# Fitting a nanobody to a charged patch on a Rhizobiaceae hydrolase

How do you grip a surface that carries both kinds of charge? Our target is a hydrolase protein from Rhizobiaceae, and the site mixes arginines and a lysine with aspartates and glutamates. These groups are comfortable in water, so a binder that covers them must offer something in return.

Here is the target: MFADDGKLLTRYDKRYLSSSELGGWYTPGLQPVTFQVDDYRFGCAVCIESQFPEIFAEYERLGVDAVLFSSYGIPPHFQIALQAHAGLNCVWVAAATPAQAAHEGAGGVIGPDGRWISRGSEALEPSLAVAMLDRADPAYEIPLQRARPWRAKARQGDIYREKLVDDPRSVDRSGY

And here is our starting nanobody: EVQLVESGGGLVQAGGSLRLSCVASGIDFEYARLAWYRQPPGNERDWVATIVYDVPSYADSVKGRFTVSRDNAKNTLYLQMNSLEPEDTATYYCWDTANRIWGQGTLVTVSS

In silico complex, binder last:
Amino acid sequence: MFADDGKLLTRYDKRYLSSSELGGWYTPGLQPVTFQVDDYRFGCAVCIESQFPEIFAEYERLGVDAVLFSSYGIPPHFQIALQAHAGLNCVWVAAATPAQAAHEGAGGVIGPDGRWISRGSEALEPSLAVAMLDRADPAYEIPLQRARPWRAKARQGDIYREKLVDDPRSVDRSGY
Amino acid sequence: EVQLVESGGGLVQAGGSLRLSCVASGIDFEYARLAWYRQPPGNERDWVATIVYDVPSYADSVKGRFTVSRDNAKNTLYLQMNSLEPEDTATYYCWDTANRIWGQGTLVTVSS
């Protein structure tokens, strides 16, 4: 990642490899990478990593606002996964693919509600998809101000602790 | 009712330190997205630092000098400011994105 003045900010090493990549010359990365642009935090994901929900859940826990995703082609099952990750973790996802692979599925930007905001072309030519990232946008009140904080609590179990009962049947599975 | 109350501002010499506090009420503090902004005299508000859960982030101009933190038991957001420079002179504000609420601000003046 490079700043607007050309300074190297960071490098993302792909953490989850395909079976062909793992059997070849590739070595997986070990750590998430985040960087800031103003008051917005970004994460990175590559290719097959769209198929690992733990990556996107980790970015949510790291306070990421948007995930930059790149792949050679974005086939329909990648698109479904990316939309789910955006909606489940209440993050933007900006997806890019080379023009020569765009016929497999265009790039675009997905909102924190899991819906496409903008799409690139599926033609074999360069295209742009543009979106405004704004946490104060009323269209995203529910995903950003309601769902994301509540889901963070739910994922840690905090909201359930006060409702737990001391019932041996809840821990004894022998009679079920 | 959501309220944010900043304190800890004052006059300090360059190279000095201050710790700002922002006491929050009426919000779910642990899961809130809370930020510090500052407004230098005659200028727009600039982002300084944010904390989401326990993960801080900083503007480039304050990295290494300022530390944002929080105490969930006291519903208090902190900004530890070290190695202060005259350019850090501003009114410092606490901001809650979800409720779109600013605090009243606390003035920091750094003399040369």

Every structure and binding effect we discuss is a model's prediction, with no experiment behind it. Residues are numbered sequentially along each chain, without an antibody numbering scheme.

At the start, the binder's first loop, CDR1, lies against a target helix around Lys153. CDR2 reaches the target's Gln36, Arg41 and Glu60, while CDR3 meets its Ala136, Glu141 and Gln145. Each trial makes substitutions in the best design so far, which we call the template.

## Tyr31Arg/Arg33Lys/Thr50Ile

With Tyr31Arg/Arg33Lys/Thr50Ile, we expect a far poorer binder than the template. In the template, binder Tyr31 rests against target Pro149, Ala152, Lys153 and Gln156, while binder Arg33 and Thr50 both bond to target Asp39. The variant cannot be placed reliably, so we can only infer the cause. Arginine at 31 would bring positive charge near that lysine, and isoleucine lacks threonine's hydrogen-bonding hydroxyl. We keep the starting design.

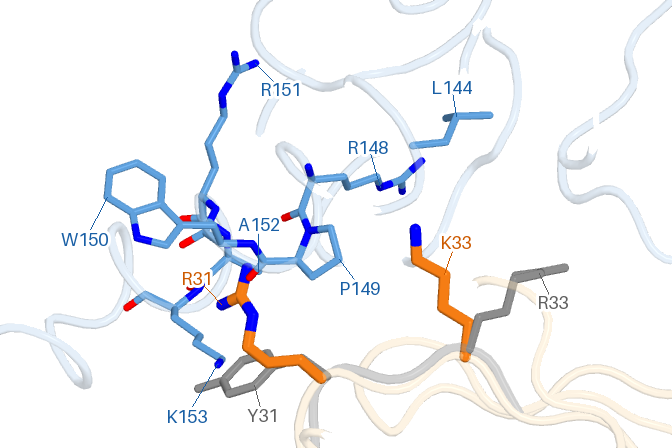
Tyr31Arg/Arg33Lys overlaid on the template's pose, with old side chains in gray, new ones in orange and target residues, including Pro149, Ala152 and Lys153, in blue. These views use one predicted model apiece and draw its polar contacts as dashes; a bond that most other predictions lack is treated as absent in the text.

## Tyr31Phe/Thr97Trp

What Tyr31Phe/Thr97Trp produces is tighter predicted binding. Binder Phe31 gives up tyrosine's hydrogen bonds to target Gln156 and Asp158 but keeps the ring against the helix. In CDR3, Thr97 only grazes target Arg135 and Gln145, whereas tryptophan settles against Arg135 and Ala136.

A broad aromatic face suits an arginine neighbor, which may explain the gain, although we cannot separate the substitutions. Elsewhere, some hydrogen bonds to target Asp39 and Arg41 disappear, and binder Ser57 gains a bond to target Gln36. Both substitutions enter the template.

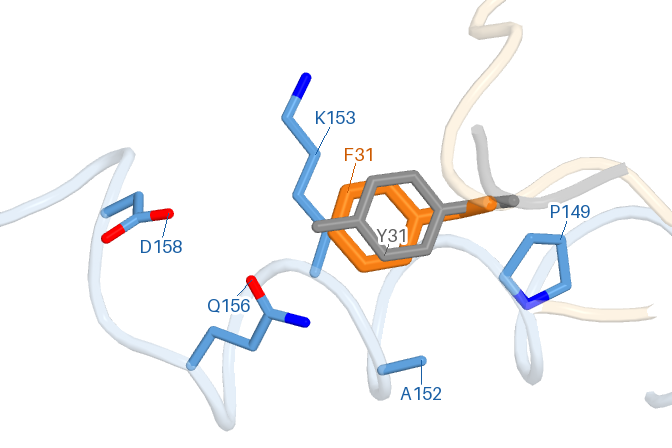
Tyr31Phe beside target Pro149, Ala152, Lys153, Gln156 and Asp158.

## Asp28Asn/Phe31Glu/Thr50Arg

Per the model, Asp28Asn/Phe31Glu/Thr50Arg probably lowers affinity sharply. No dependable complex emerges, but each substitution has a plausible cost. Asparagine removes the charge that pairs binder Asp28 with target Lys153, glutamate replaces the ring on the helix, and arginine may crowd the spot where binder Thr50 bonds to target Asp39. The template stands.

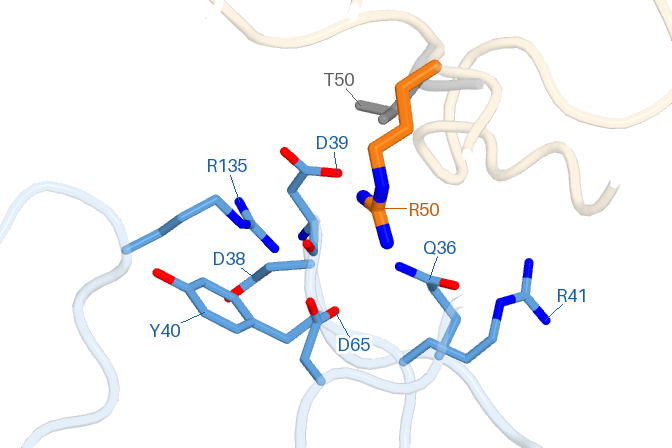
Thr50Arg overlaid on the template's pose near target Asp38, Asp39, Arg41 and Asp65.

## Phe31Tyr/Pro56Ser

The sequence containing Phe31Tyr/Pro56Ser is predicted to bind much more loosely, and we set it aside. Its placement is uncertain. Tyrosine at 31 already fits the helix in the starting design, so suspicion leans toward binder position 56. The template's hydrogen bond from there to target Arg41 uses the backbone, however, which serine retains, so the contacts do not explain the loss.

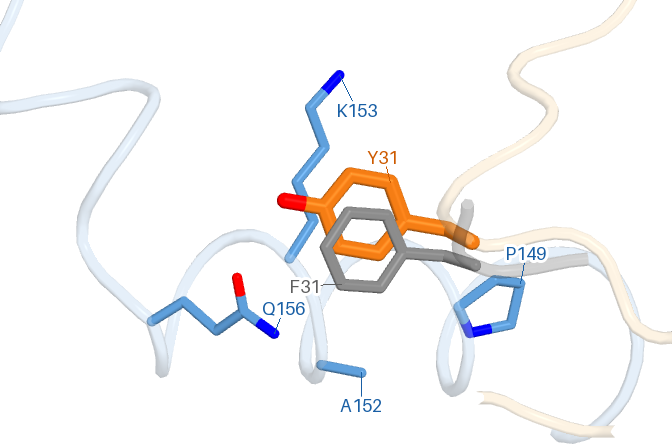
Phe31Tyr overlaid on the template's pose beside target Pro149, Ala152, Lys153 and Gln156.

## Tyr53Ser/Trp97Met

Tyr53Ser/Trp97Met gives what is expected to be a far poorer binder. Binder Tyr53 hydrogen-bonds to target Glu60 and leans on Arg61 and Ala152, bridging separate helices. Serine is probably too short for that, and methionine lacks the flat face that binder Trp97 offers target Arg135. With no trustworthy structure we cannot divide the blame, and both rings stay.

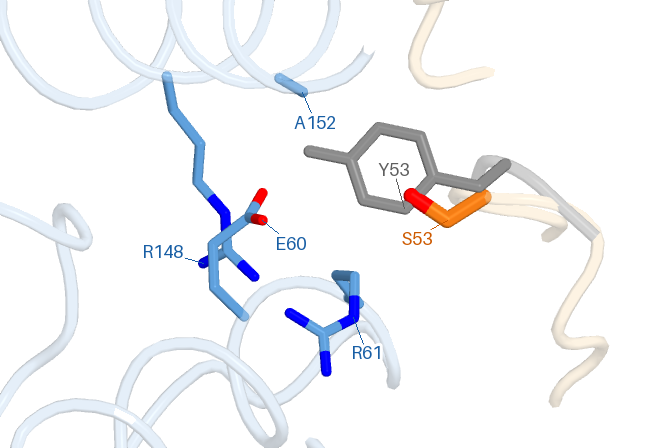
Tyr53Ser overlaid on the template's pose among target Glu60, Arg61, Arg148 and Ala152.

## Val52Leu/Tyr58Val

What Val52Leu/Tyr58Val produces is much tighter computed binding. In the template, binder Val52 hardly reaches target Gly63, but leucine, one carbon longer, rests against it. Glycine has no side chain, so a nonpolar group can approach its backbone closely.

Meanwhile, binder Tyr58 has no lasting target contact, whereas Val58 makes a backbone hydrogen bond to target Gln36, perhaps because the smaller side chain lets this segment shift. Binder Ser57 loses its own bond to that glutamine, and binder Glu30 gains a bond to target Gln156. Either substitution could drive the improvement, and we carry both forward.

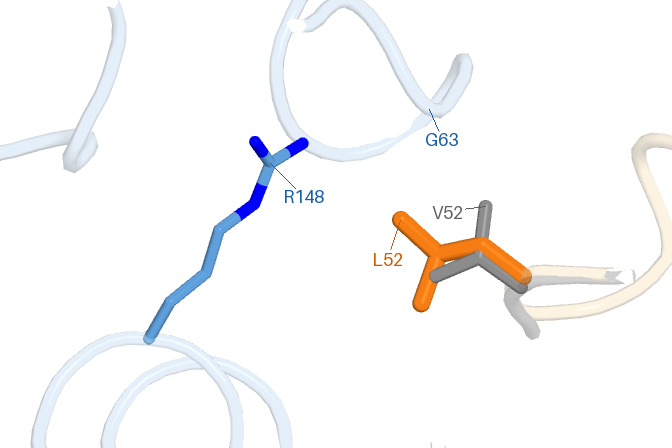
Val52Leu with target Gly63 and Arg148.

## Glu30Arg/Phe31Leu

Per the model, Glu30Arg/Phe31Leu probably cuts affinity severely. The template's Glu30 hydrogen-bonds to target Gln156, and its Phe31 covers target Ala152, Lys153 and Gln156. The variant finds no convincing position. Arginine may be repelled by this basic helix, and branched leucine may cover it less well than a flat ring. We keep neither.

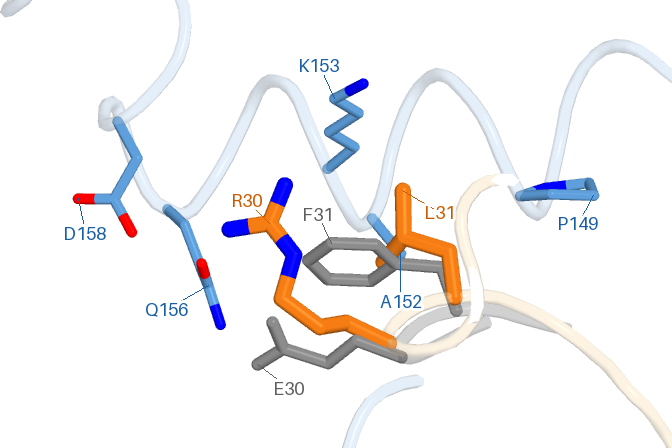
Glu30Arg/Phe31Leu overlaid on the template's pose near target Ala152, Lys153, Gln156 and Asp158.

## Pro56Thr/Arg100Ser

The sequence containing Pro56Thr/Arg100Ser is modelled as binding far more loosely. Binder Pro56 has its backbone bond to target Arg41, while binder Arg100 only brushes target Ala136 and Glu141 in this template. Serine would remove any attraction to that glutamate, and threonine might reshape CDR2, but without a reliable complex these are guesses. The template is unchanged.

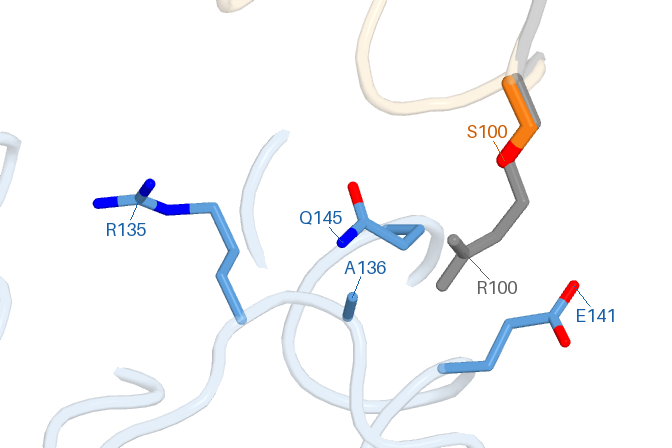
Arg100Ser overlaid on the template's pose near target Arg135, Ala136, Glu141 and Gln145.

## Phe31Leu/Thr50Lys

With Phe31Leu/Thr50Lys, the prediction is a much poorer binder. The ring again leaves the target helix, and a long lysine replaces the binder threonine that bonds to target Asp39. Opposite charges help only if there is room to pair them, and the variant's geometry is too uncertain to tell us. Phe31Leu has now appeared in two losses, though never alone. We keep the template.

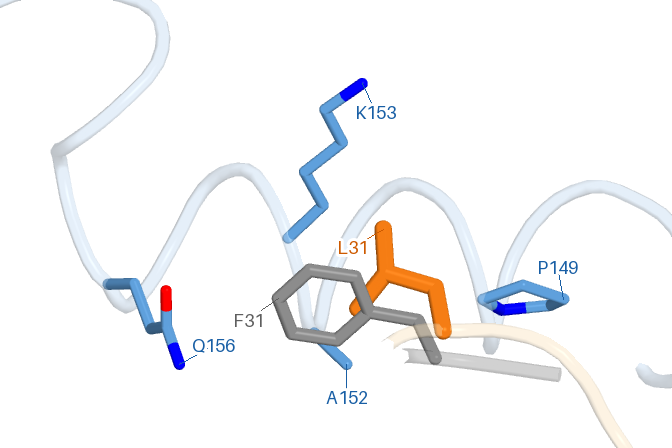
Phe31Leu overlaid on the template's pose against target Pro149, Ala152, Lys153 and Gln156.

## Ser57Gly/Ala98Ile

What Ser57Gly/Ala98Ile produces is far weaker predicted binding. Binder Ser57 touches target Gln36 and hydrogen-bonds to Arg41, and glycine has no side chain to offer either. Binder Ala98 sits close enough for a backbone hydrogen bond with target Arg146, an approach that bulky isoleucine might obstruct. No credible structure tests these ideas, and both substitutions are dropped.

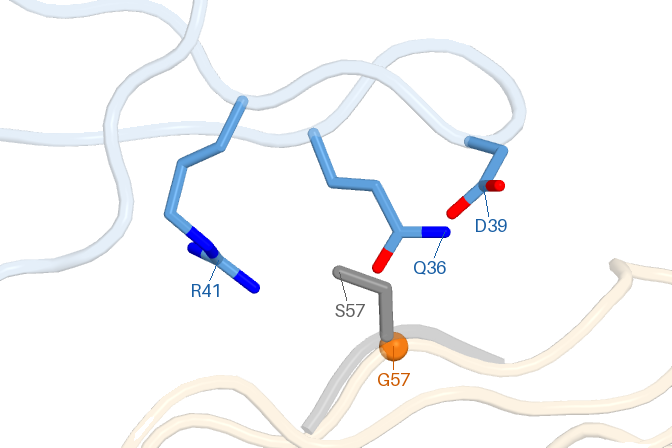
Ser57Gly overlaid on the template's pose near target Gln36, Asp39 and Arg41.

## Asp28Asn/Glu30Asp

According to the model, Asp28Asn/Glu30Asp probably lowers affinity a great deal. These conservative substitutions are enough to leave the binding mode unresolved. Asparagine cannot preserve the salt bridge from binder Asp28 to target Lys153, and the shorter acid at 30 may fall short of target Gln156. The template stays.

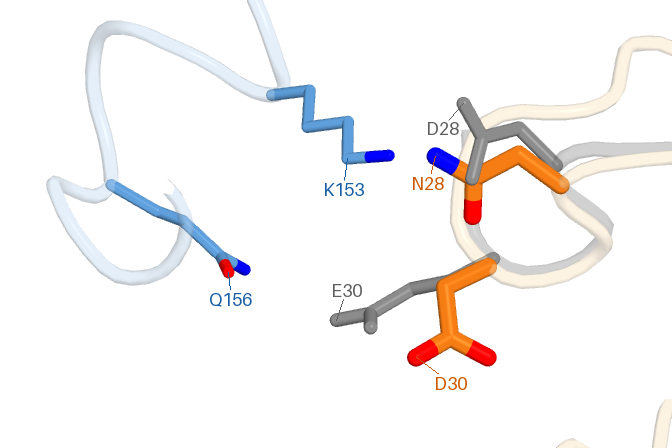
Asp28Asn/Glu30Asp overlaid on the template's pose with target Lys153 and Gln156.

## Asp28Glu/Pro56Asn

The sequence containing Asp28Glu/Pro56Asn is expected to bind much more loosely. Glutamate keeps the charge facing target Lys153, so charge alone does not protect this variant. The extra length may spoil the pairing, or asparagine may disturb the binder's backbone near target Arg41. The model offers no firm arrangement to decide between them, and we retain neither substitution.

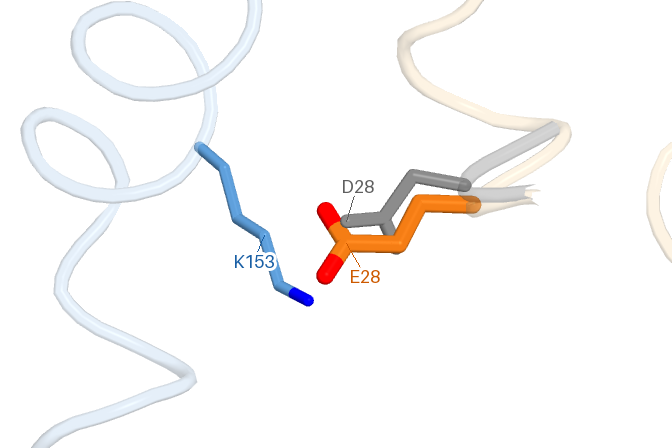
Asp28Glu overlaid on the template's pose beside target Lys153.

## Ser57Tyr/Val58Gln/Ala98Gln

Ser57Tyr/Val58Gln/Ala98Gln makes for a far poorer predicted binder. In the template, these binder positions hydrogen-bond to target Arg41, Gln36 and Arg146, respectively. Every replacement is larger, so crowding is a reasonable inference, although the variant's own contacts are uncertain. We stay with the template.

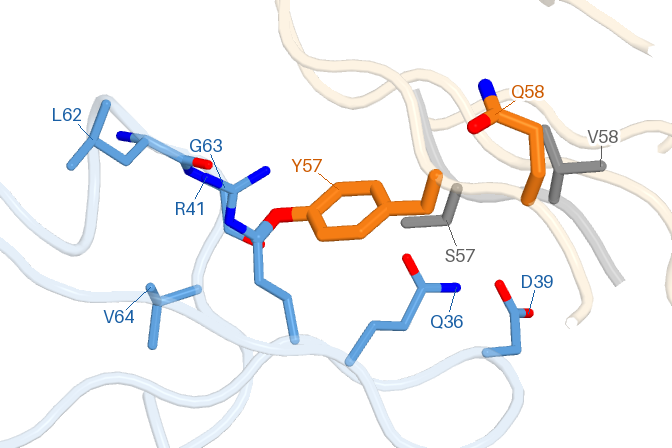
Ser57Tyr/Val58Gln near target Gln36, Asp39, Arg41 and Leu62.

## Asp28Leu/Arg100Leu

What Asp28Leu/Arg100Leu produces is much weaker computed binding. Leucine cannot form binder Asp28's salt bridge to target Lys153, and it removes the positive charge that binder Arg100 holds loosely near target Glu141. No clear complex forms in the model, plausibly because nonpolar groups are poor partners for these charges. Both substitutions are discarded.

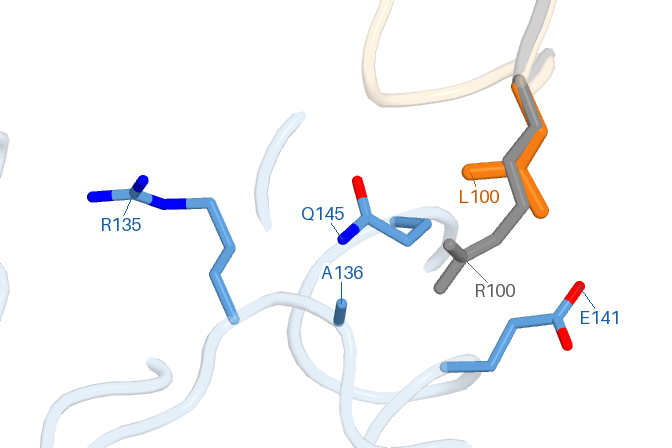
Arg100Leu overlaid on the template's pose near target Arg135, Ala136, Glu141 and Gln145.

## Asp54Glu/Pro56Gly/Ser57Asp

Per the model, Asp54Glu/Pro56Gly/Ser57Asp probably boosts affinity. Binder Asp57 still nestles against target Gln36, and it turns serine's hydrogen bond with target Arg41 into a salt bridge. Binder position 54 makes no steady contact before or after. Gly56 loses proline's backbone bond to that arginine, and binder Glu30 lets go of target Gln156, so neither contact is indispensable.

The new charge pair is an attractive explanation, perhaps helped by glycine's flexibility, but nothing isolates it. All three substitutions join the template.

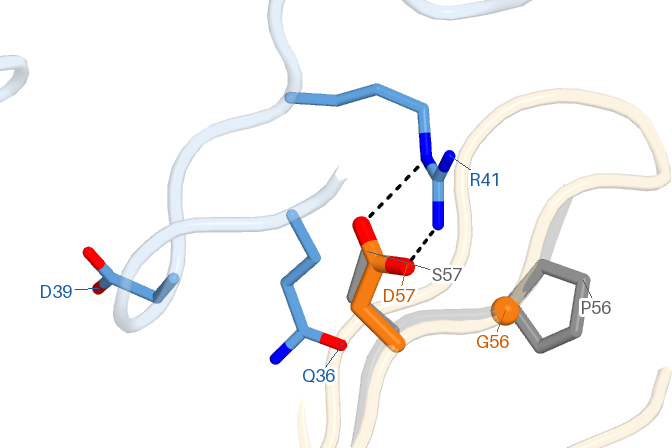
Pro56Gly/Ser57Asp with target Gln36, Asp39 and Arg41.

## Trp97Tyr/Asn99Gln

The sequence containing Trp97Tyr/Asn99Gln is predicted to bind more loosely. Binder Trp97 spans target Arg135, Ala136 and Gln145, whereas tyrosine reaches only the arginine. Binder Ala98 picks up packing and a backbone hydrogen bond with target Gln145, apparently without making up the difference. Binder position 99 has no persistent contact either way, so the smaller ring is the likelier cause. We keep the template.

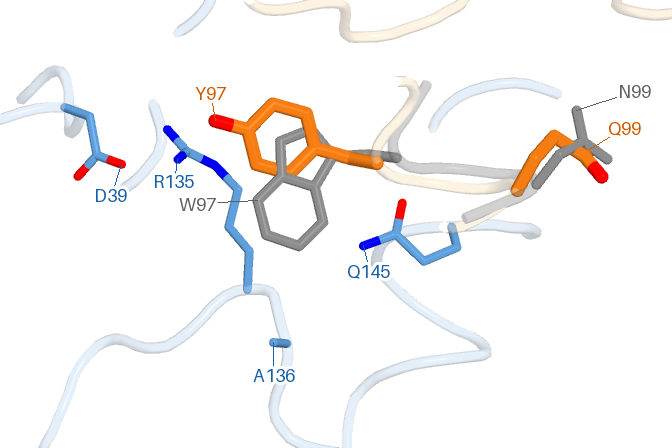
Trp97Tyr/Asn99Gln near target Arg135, Ala136 and Gln145.

## The final design

The best design overall carries Tyr31Phe/Val52Leu/Asp54Glu/Pro56Gly/Ser57Asp/Tyr58Val/Thr97Trp. It is predicted to bind far better than the start, with a confidently modelled interface.

Its sequence is: EVQLVESGGGLVQAGGSLRLSCVASGIDFEFARLAWYRQPPGNERDWVATILYEVGDVADSVKGRFTVSRDNAKNTLYLQMNSLEPEDTATYYCWDWANRIWGQGTLVTVSS

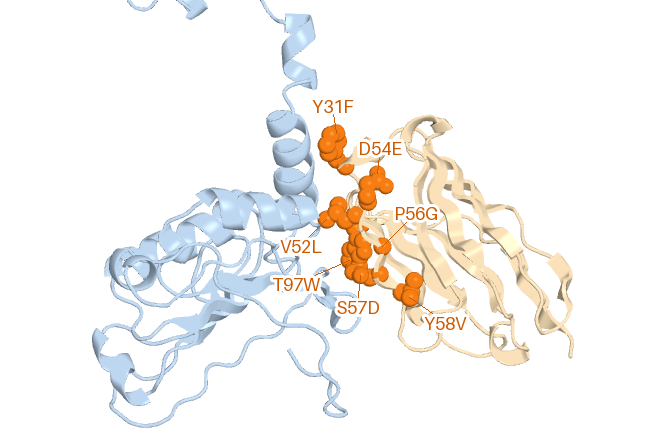
The whole final complex, with the target in pale blue, the binder in pale orange and side chains that differ from the start as orange spheres.

## What this target wants

The predictions favor aromatic faces on the binder: Phe31 against the target helix from Pro149 to Gln156, Tyr53 at target Glu60 and Arg61, and Trp97 across target Arg135, Ala136 and Gln145. They also favor leucine at 52 to reach target Gly63, and valine at 58, with its backbone bond to target Gln36.

Around that packing, they favor matched charges: binder Asp28 with target Lys153, binder Asp57 with target Arg41, and binder Arg100 with target Glu141. Binder Arg33 ends up paired with target Asp65, despite target arginines nearby. The binder's Trp47 and Val55, never varied, add packing around target Asp39 and Leu62, respectively.

The predictions disfavor combinations that remove or shrink the rings, replace Asp28 or Arg100, put long basic side chains at 50, or bring bulky ones to 57 and 98. At 56, only proline and glycine appear in favored designs. Because substitutions always come in groups here, each preference remains an inference, but together they point to broad rings over the target's side chains, bordered by charges of the matching sign and reach.